Fitting a nanobody to methylglyoxal synthase

An aspartate sits where a histidine-bearing loop turns into a helix in our target, methylglyoxal synthase from Maridesulfovibrio salexigens. Nearby lie a cluster of threonines and helices that mix leucines with charged residues.

Target sequence: MSKVKNIAVVAHDNCKKELLDFVDCNHNILSRHNLVATGTTGGLVEKMIMERVEQKADEGYEFKPVNRMKSGPLGGDQQLGAMISEGKIDVLIFFWDPMQPQPHDVDVKALLRLAVLYNIPTASNRSTAEFLISSPFFEGEFQRKETDFSSYTQRKL

Starting nanobody: QLQLVESGGGLVQAGGSMRLSCAASRNIDNYVLGWHRQAPGKQRELVAKIFGGIKIYADSVKGRFTISRDNTKNTVYLQMNSLKVEDTAVYYCAAERDYSGETYWGQGTQVTVSS

Folding the sequences together gives this model.
């Protein structure tokens, strides 16, 4: 895979502080990649990374704008799902809130199902995200096994 | 339902200062809080947003305006310094959640900057 990855960072409202702290702690790594996020979270992530990159301007770092999707209820989850199915997402970091269920549980399950289907490295909590980002495979060479759909697409109808 | 009430607006001379306050009827800890403004004949525009330690300002107010919040009082503030006639507008407090889709607006407070 290319060295520059497309990384989705998404959080339910009660998990937004945790996600933003994760991004701030790992801005050195994350600023080298293309980030995808919902509109409000995307703006906050972008501002945080911009400030950190500006502190390092003499080191030649280049700011990368965040790809900002709609909020979840306005179609952001559908936009992200489409990107996953098109092979445009390399890593999914989605901190969802188990204490605030319905009506968003269906959207979370649908998105996570797509991540499984396309074998996307996925973190749904801070601990898993920390393991994921500290892996030599996060920025190093890693060949994700592509799911073979031939048994499904070649089935007789 | 969350209610937002702005205060602190009024008439001020150019170069002066003014502090706006916005009191919320309940806990605002998980909301992105902000100030927007609408000048006559113009669209409402973002002035500043705050969430946790992250503050975002419109380019036109950077260095002159400061947003802050006091969660123990459920209140957000906008300190406006070096005011210009172009800052004349109705200022609206907003509280929003990204994923739930909930956005609440105050009724607005008039700020008039005279030359």
């Amino acid at each position: 895979m290319s060295k520059v990855k497309n990384i989705a960072v998404v959080a339910h409202d009660n998990c937004k502080k945790e996600l933003l702290d994760f991004v701030d702690c790992n801005h050195n790594i994350l600023s080298r990649h293309n980030l995808v996020a919902t509109g409000t979270t995307g703006g906050l992530v972008e501002k945080m990374i911009m400030e950190r990159v500006e502190q390092k301007a003499d080191e030649g770092y280049e700011f990368k704008p965040v790809n900002r999707m709609k909020s979840g209820p306005l179609g952001g989850d559908q936009q992200l799902g489409a990107m996953i199915s098109e092979g445009k997402i390399d890593v999914l970091i989605f901190f969802w809130d188990p204490m605030q269920p319905q009506p968003h549980d269906v959207d979370v399950k649908a998105l996570l199902r797509l991540a499984v289907l396309y074998n996307i490295p996925t973190a749904s909590n801070r601990s898993t995200a920390e393991f994921l980002i500290s892996s030599p495979f996060f920025e190093g060479e890693f060949q994700r096994k592509e799911t073979d759909f031939s048994s499904y697409t070649q089935r007789k109808l | 339902q969350l209610q937002l009430v702005e205060s602190g607006g009024g008439l001020v001379q150019a170069g002066g200062s003014m502090r706006l306050s916005c009191a919320a009827s309940r806990n605002i800890d998980n909301y992105v809080l902000g100030w927007h403004r609408q000048a006559p004949g113009k669209q409402r525009e973002l002035v500043a947003k705050i969430f946790g330690g992250i503050k975002i300002y419109a380019d036109s107010v950077k260095g002159r305006f400061t947003i802050s919040r006091d969660n123990t009082k459920n209140t957000v503030y906008l300190q406006m310094n070096s005011l210009k006639v172009e800052d004349t507008a109705v200022y609206y407090c907003a509280a929003e959640r990204d994923y739930s889709g909930e956005t609440y607006w105050g009724q607005g407070t008039q700020v008039t900057v005279s030359s």

All structures here are computed, and every verdict on binding comes from a prediction of the interface, with nothing measured. Each trial makes substitutions in the running best, initially the starting nanobody, which has no reliable placement on the target. Numbering is sequential along each chain and follows no antibody scheme.

What does changing arginine 97 to leucine do in the binder's CDR3 loop?

Result: Predicted affinity falls, and Arg97 stays. Neither version settles convincingly on the target, so contacts cannot explain the loss.

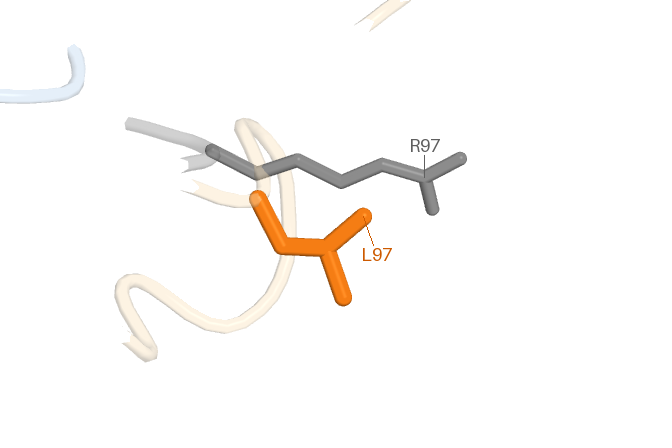
Arginine 97 to leucine, with the old side chain gray and the new orange; target residues, blue in other close-ups, are too distant to appear. Here and below, any dashes link polar atoms that lie close in one sampled model; a bond that most other predictions lack is treated as absent in the text.

How does CDR3 take arginine 97 to histidine together with tyrosine 99 to valine?

Result: The pair comes out behind the start in the prediction. The placement remains uncertain, and neither substitution can be blamed alone.

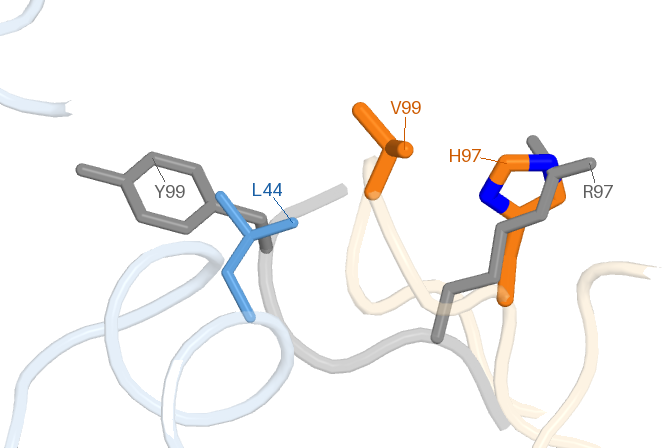
Tyrosine 99 to valine and arginine 97 to histidine, with target Leu44.

What about isoleucine 54 to tyrosine in CDR2?

Result: Predicted affinity hardly moves, and the start remains the running best. With either the branched or the aromatic side chain, there is no dependable interface to interpret.

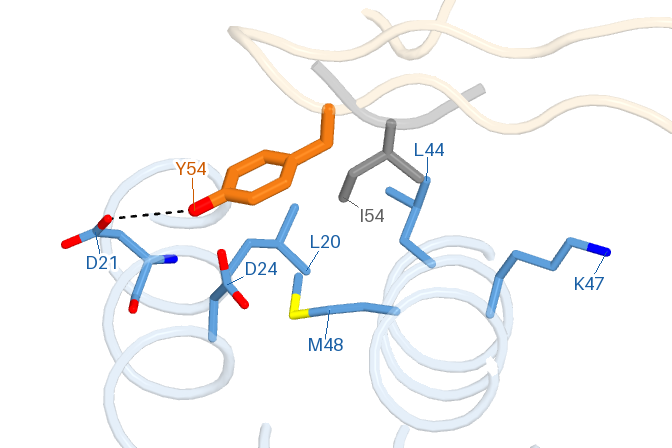
Isoleucine 54 to tyrosine, near target Leu20, Leu44 and Met48.

What follows from glycine 52 to tryptophan and glycine 53 to lysine in CDR2, plus arginine 97 to asparagine?

Result: Predicted affinity rises sharply, and this becomes the running best. The nanobody now has a defined position, with its Trp52 against target Lys17, Leu20 and Asp21, and its Asn97 against target Asp13. Binder Lys53 forms a salt bridge with target Asp24, though it also approaches the like charge of target Arg52. Side chains in place of glycines plausibly give CDR2 a surface to lay along the helix, but the trial isolates none of the substitutions.

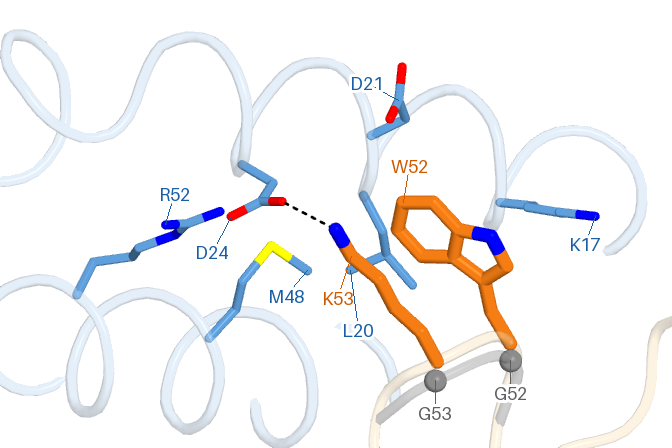
Glycine 52 to tryptophan and glycine 53 to lysine, with target Lys17, Leu20, Asp21 and Asp24.

What happens with valine 32 to glutamate in CDR1 and serine 100 to arginine in CDR3?

Result: The design comes out ahead in the prediction, and both are carried forward. Binder Val32 simply rested on target Thr40, whereas the glutamate hydrogen bonds to it, pairs with the charge of target Lys16 and touches target Leu44. Binder Ser100 hydrogen bonded to target Asp13; the arginine makes a backbone bond there and reaches target Pro103. The new salt bridge may help, though either substitution could be responsible.

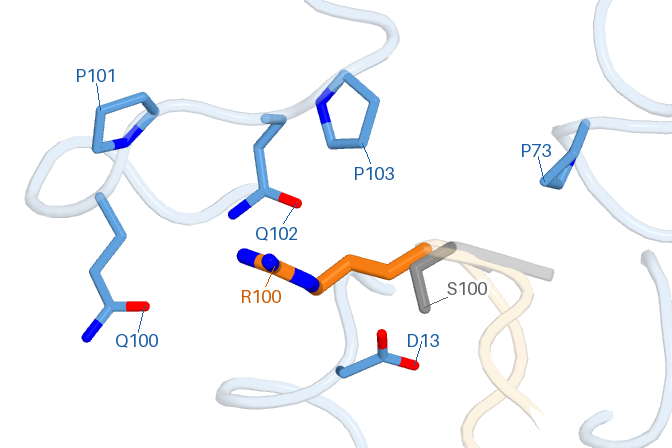
Serine 100 to arginine, with target Asp13 and Pro103.

How do aspartate 29 to glutamine in CDR1, tyrosine 99 to arginine and arginine 100 to asparagine fare together?

Result: Predicted affinity falls, so none is kept. Binder Tyr99 lay against target His12, Asp77 and His104, hydrogen bonding to Asp77, while the arginine turns toward target Gln102. Position 100 leaves target Pro103, and binder Asp98 loses its bonds to target Thr41. Position 29 had little contact to lose, which suggests that the cost lies in CDR3.

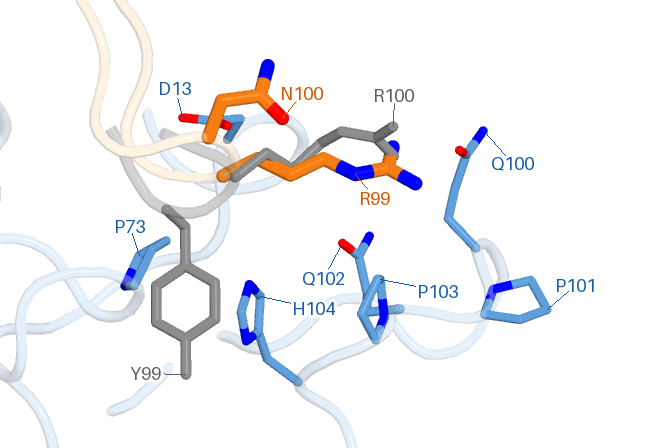
Tyrosine 99 to arginine and arginine 100 to asparagine, with target Asp13, Pro73 and Gln102.

Does isoleucine 54 to leucine make a difference?

Result: The prediction is about level, and Ile54 stays. Leucine still covers target Leu20, Leu44 and Met48, giving up target Lys47. This hydrophobic patch seems to accept either shape.

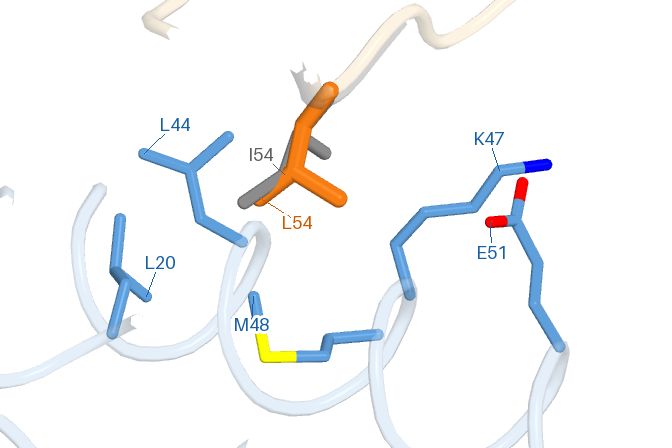
Isoleucine 54 to leucine, with target Leu20, Leu44, Lys47 and Met48.

What comes of phenylalanine 51 to tyrosine and isoleucine 56 to aspartate in CDR2, with tyrosine 99 to asparagine?

Result: Predicted affinity is much the same, and the running best stands. The new ring at 51 keeps the old one's neighbours, and binder Asp56 adds a salt bridge to target Lys47. Binder Asn99 bonds to target Asp13 but gives up the tyrosine's packing, while binder Glu32 loses its contacts. Gains and losses may cancel.

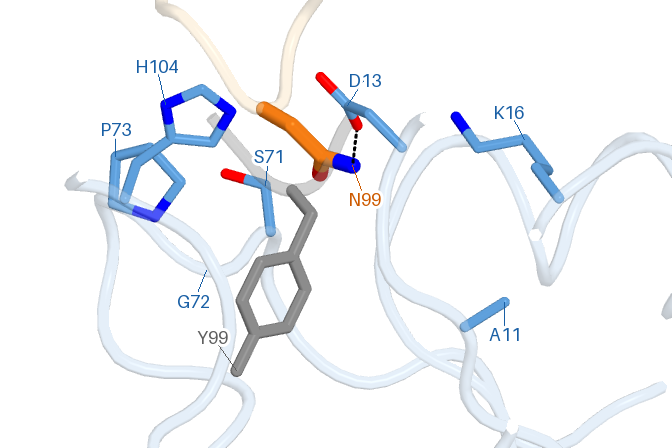
Tyrosine 99 to asparagine, with target Asp13 and His104.

And phenylalanine 51 to glycine, on its own?

Result: It comes out far behind in the prediction and is dropped. Binder Phe51 lay across target Leu20, Leu44, Lys16 and Lys17, where leucines and the hydrocarbon stems of lysines suit an aromatic ring. With glycine the nanobody can no longer be placed reliably, suggesting that the ring is an anchor.

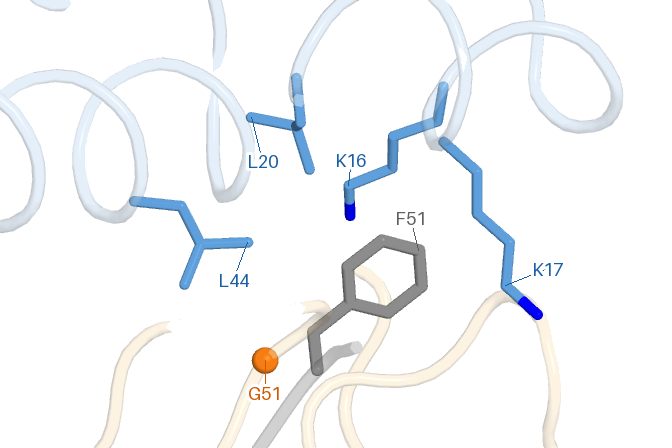
Phenylalanine 51 to glycine, with target Lys16, Lys17, Leu20 and Leu44.

What does tyrosine 99 to arginine do alone?

Result: Predicted affinity falls, and the running best is unchanged. Arginine keeps the backbone bond to target Asp13, still touches target His12 and forms a salt bridge with target Asp77, but leaves target His104. Pairing charges apparently does not repay the cost of putting a flexible, charged chain where the ring sat.

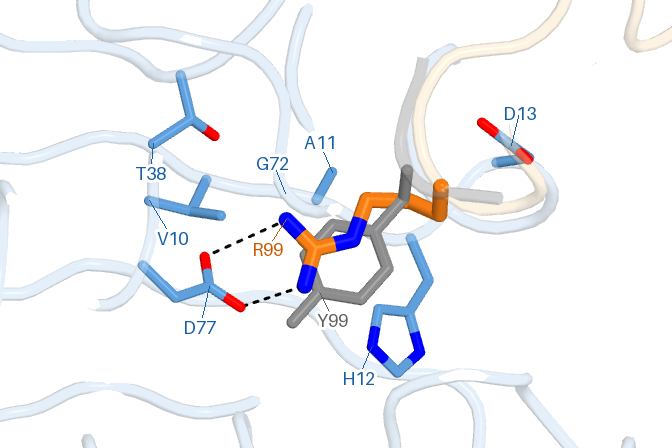
Tyrosine 99 to arginine, with target His12, Asp13 and Asp77.

Where does asparagine 30 to serine in CDR1, with isoleucine 56 to aspartate, leave the design?

Result: It roughly ties in the prediction, and neither is adopted. Position 30 trades a hydrogen bond to target Asn14 for contact with target Asp13. Binder Asp56 again pairs with target Lys47 while binder Glu32 again lets go of target Lys16, Thr40 and Leu44, so one salt bridge may merely replace another.

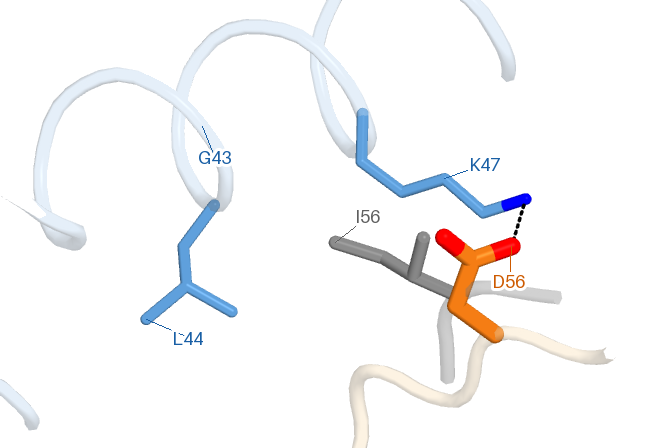
Isoleucine 56 to aspartate, with target Gly43, Leu44 and Lys47.

How does tyrosine 99 to tryptophan compare?

Result: Predicted affinity rises, making this the running best. Tryptophan gives up the tyrosine's hydrogen bond to target Asp77 and makes one to target His12. It retains the contacts with target His12, Asp13 and His104, and extends to target Val10 and Phe94. The gain belongs to this substitution, probably because the larger ring reaches hydrophobic surface that tyrosine misses.

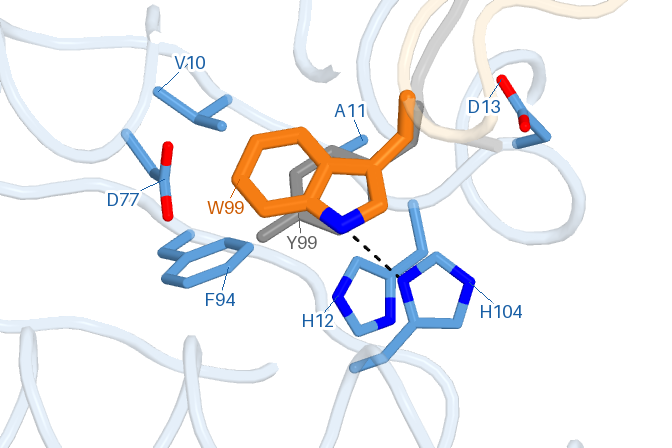
Tyrosine 99 to tryptophan, with target Val10, His12, Phe94 and His104.

What is the effect of glutamate 32 to aspartate, tryptophan 52 to tyrosine and tryptophan 99 to tyrosine?

Result: The combination comes out behind in the prediction and is set aside. Binder Asp32 keeps its polar links to target Lys16 and Thr40 but falls short of target Leu44. Binder Tyr52 preserves the packing there and adds a bond to target Asp21, while binder Tyr99 loses target Val10 and Phe94. Reduced hydrophobic contact is a plausible cause, without pointing to one position.

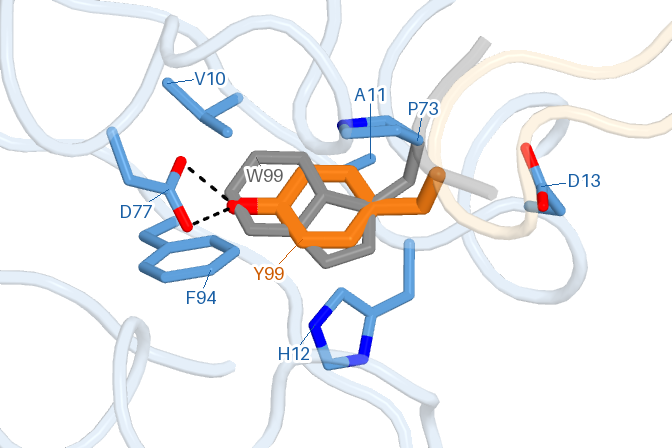
Tryptophan 99 to tyrosine, with target Val10, His12, Asp77 and Phe94.

What about isoleucine 56 to serine, with glycine 101 to glutamate in CDR3?

Result: Predicted affinity falls, and both are discarded. The small serine only grazes target Lys47, where isoleucine rested, and the glutamate presses on target Pro73. Binder Glu32 also loses its contacts, but level trials share that loss, so the cause is unclear.

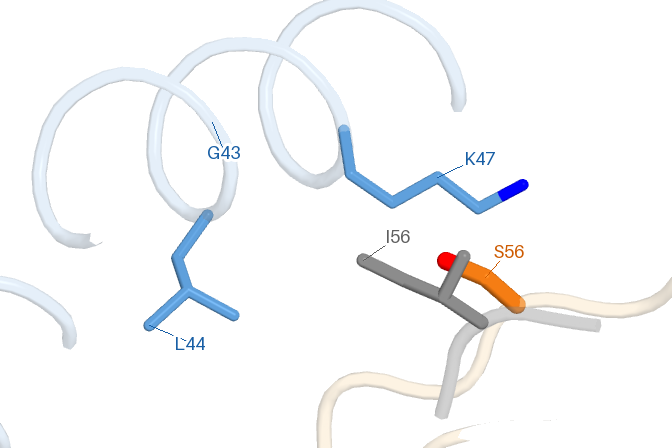
Isoleucine 56 to serine, with target Gly43, Leu44 and Lys47.

How does CDR3 respond to aspartate 98 to tyrosine?

Result: Predicted affinity falls steeply, and Asp98 stays. The aspartate nestled against target Gly39, hydrogen bonding to the side chains of target Thr38 and Thr41 and the backbone of target Thr40 and Thr41. Such a cradle of hydroxyls and amides suits a small anion. Tyrosine is presumably too bulky, and the nanobody loses its defined placement.

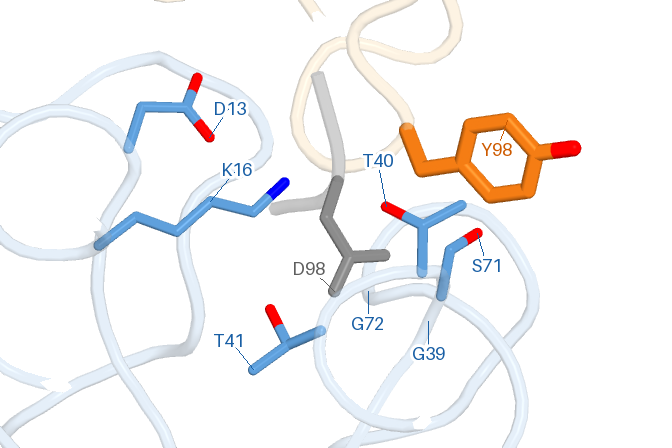
Aspartate 98 to tyrosine, with target Gly39, Thr40 and Thr41.

What do aspartate 98 to serine and arginine 100 to histidine do together?

Result: They come out behind in the prediction and are not kept. Binder Ser98 bonds to target Lys16, Thr40 and Thr41, but loses target Thr38 and Gly39. Binder His100 keeps the backbone bond to target Asp13 and gains further hydrogen bonding there. A neutral hydroxyl may fill the cradle less well than a carboxylate, though the histidine's share is unknown.

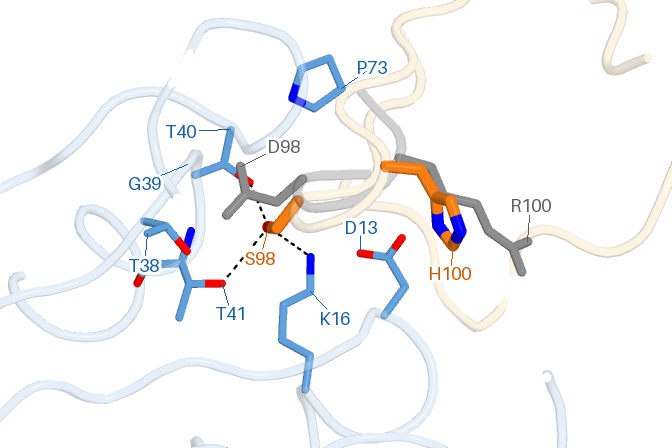
Aspartate 98 to serine and arginine 100 to histidine, with target Asp13, Lys16 and Thr38 through Thr41.

What does a charge reversal, arginine 100 to glutamate, bring?

Result: Predicted affinity holds about steady, and Arg100 remains. Glutamate brings a like charge near target Asp13, yet keeps the backbone bond to it and touches target Pro103. The main chain seems to matter more here than the charge.

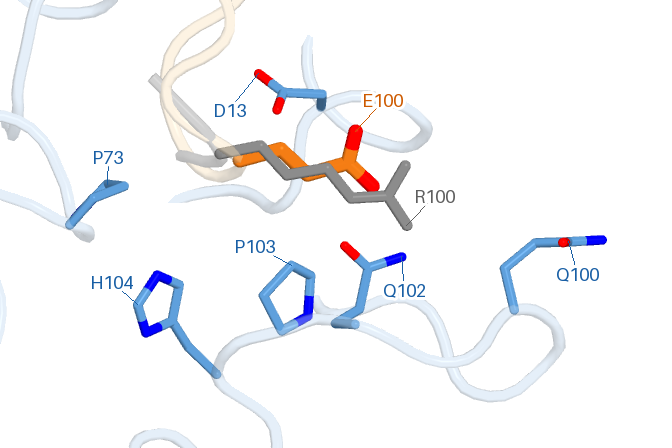
Arginine 100 to glutamate, with target Asp13 and Pro103.

What if asparagine 97 to arginine and tryptophan 99 to tyrosine restore the starting residues at those positions?

Result: The prediction shows little change, and the running best stands. Either residue at 97 leans on target Asp13, while binder Tyr99 exchanges target Val10 and Phe94 for target Asp77. Since tyrosine trailed tryptophan when compared alone, arginine may compensate, but the contacts do not show how.

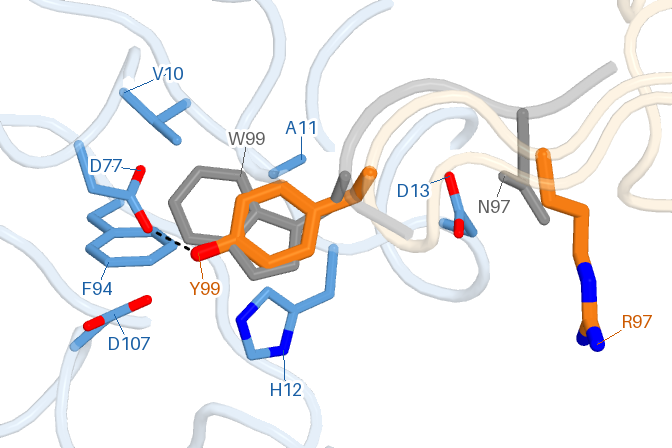
Tryptophan 99 to tyrosine and asparagine 97 to arginine, with target His12, Asp13 and Asp77.

How do tryptophan 52 to aspartate and asparagine 97 to leucine fare?

Result: They draw about even in the prediction and are not carried forward. Binder Leu97 still touches target Asp13. Binder Asp52 keeps target Lys17 but leaves target Leu20 and Asp21, and binder Lys53 loses both its salt bridge and its like-charge neighbour. In this setting, neither the large ring nor that bridge appears essential.

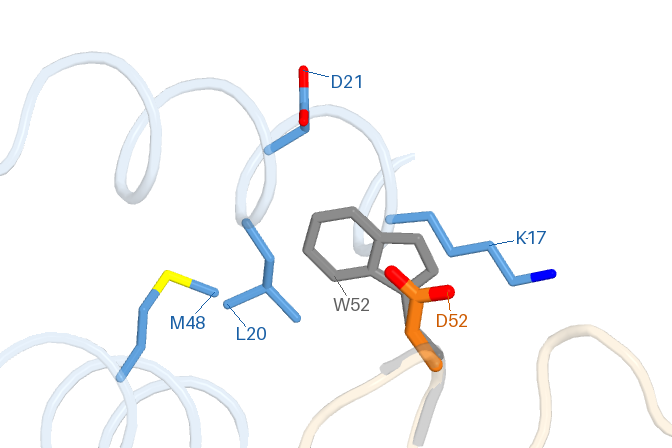
Tryptophan 52 to aspartate, with target Lys17, Leu20 and Asp21.

The overall best is the design from the tyrosine 99 to tryptophan trial. It also carries valine 32 to glutamate, glycine 52 to tryptophan, glycine 53 to lysine, arginine 97 to asparagine and serine 100 to arginine. It comes out far ahead of the start in the prediction, with an interface modelled at moderate confidence.

Final sequence: QLQLVESGGGLVQAGGSMRLSCAASRNIDNYELGWHRQAPGKQRELVAKIFWKIKIYADSVKGRFTISRDNTKNTVYLQMNSLKVEDTAVYYCAAENDWRGETYWGQGTQVTVSS

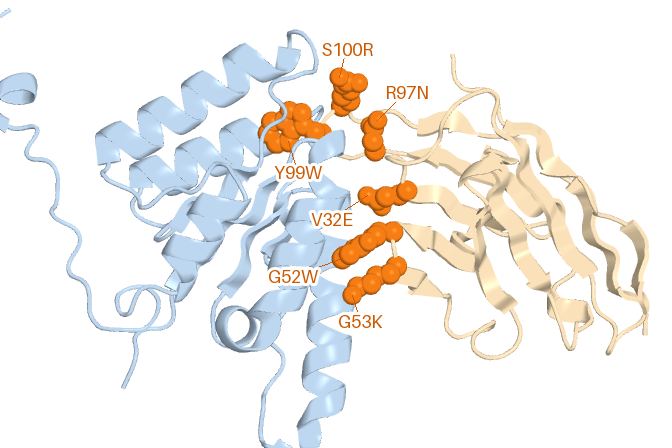
The whole final complex, with the target pale blue, the binder pale orange and side chains that differ from the start as orange spheres.

What, then, does this target want from a binder? The predictions favor an aromatic ring at binder position 51 over target Leu20 and Leu44, and an aspartate at 98 in the threonine cradle. At 99 they favor tryptophan, reaching target Val10 and Phe94, although tyrosine keeps pace when paired with arginine at 97. In supporting roles, isoleucine or leucine suits 54, and glutamate at 32 complements target Lys16, though its benefit is never isolated.

Binder positions 52, 97 and 100 accept quite different side chains in the combinations tried. The predictions argue against removing the ring at 51, crowding 98 or placing arginine at 99, and against counting on an added salt bridge when it displaces existing contacts.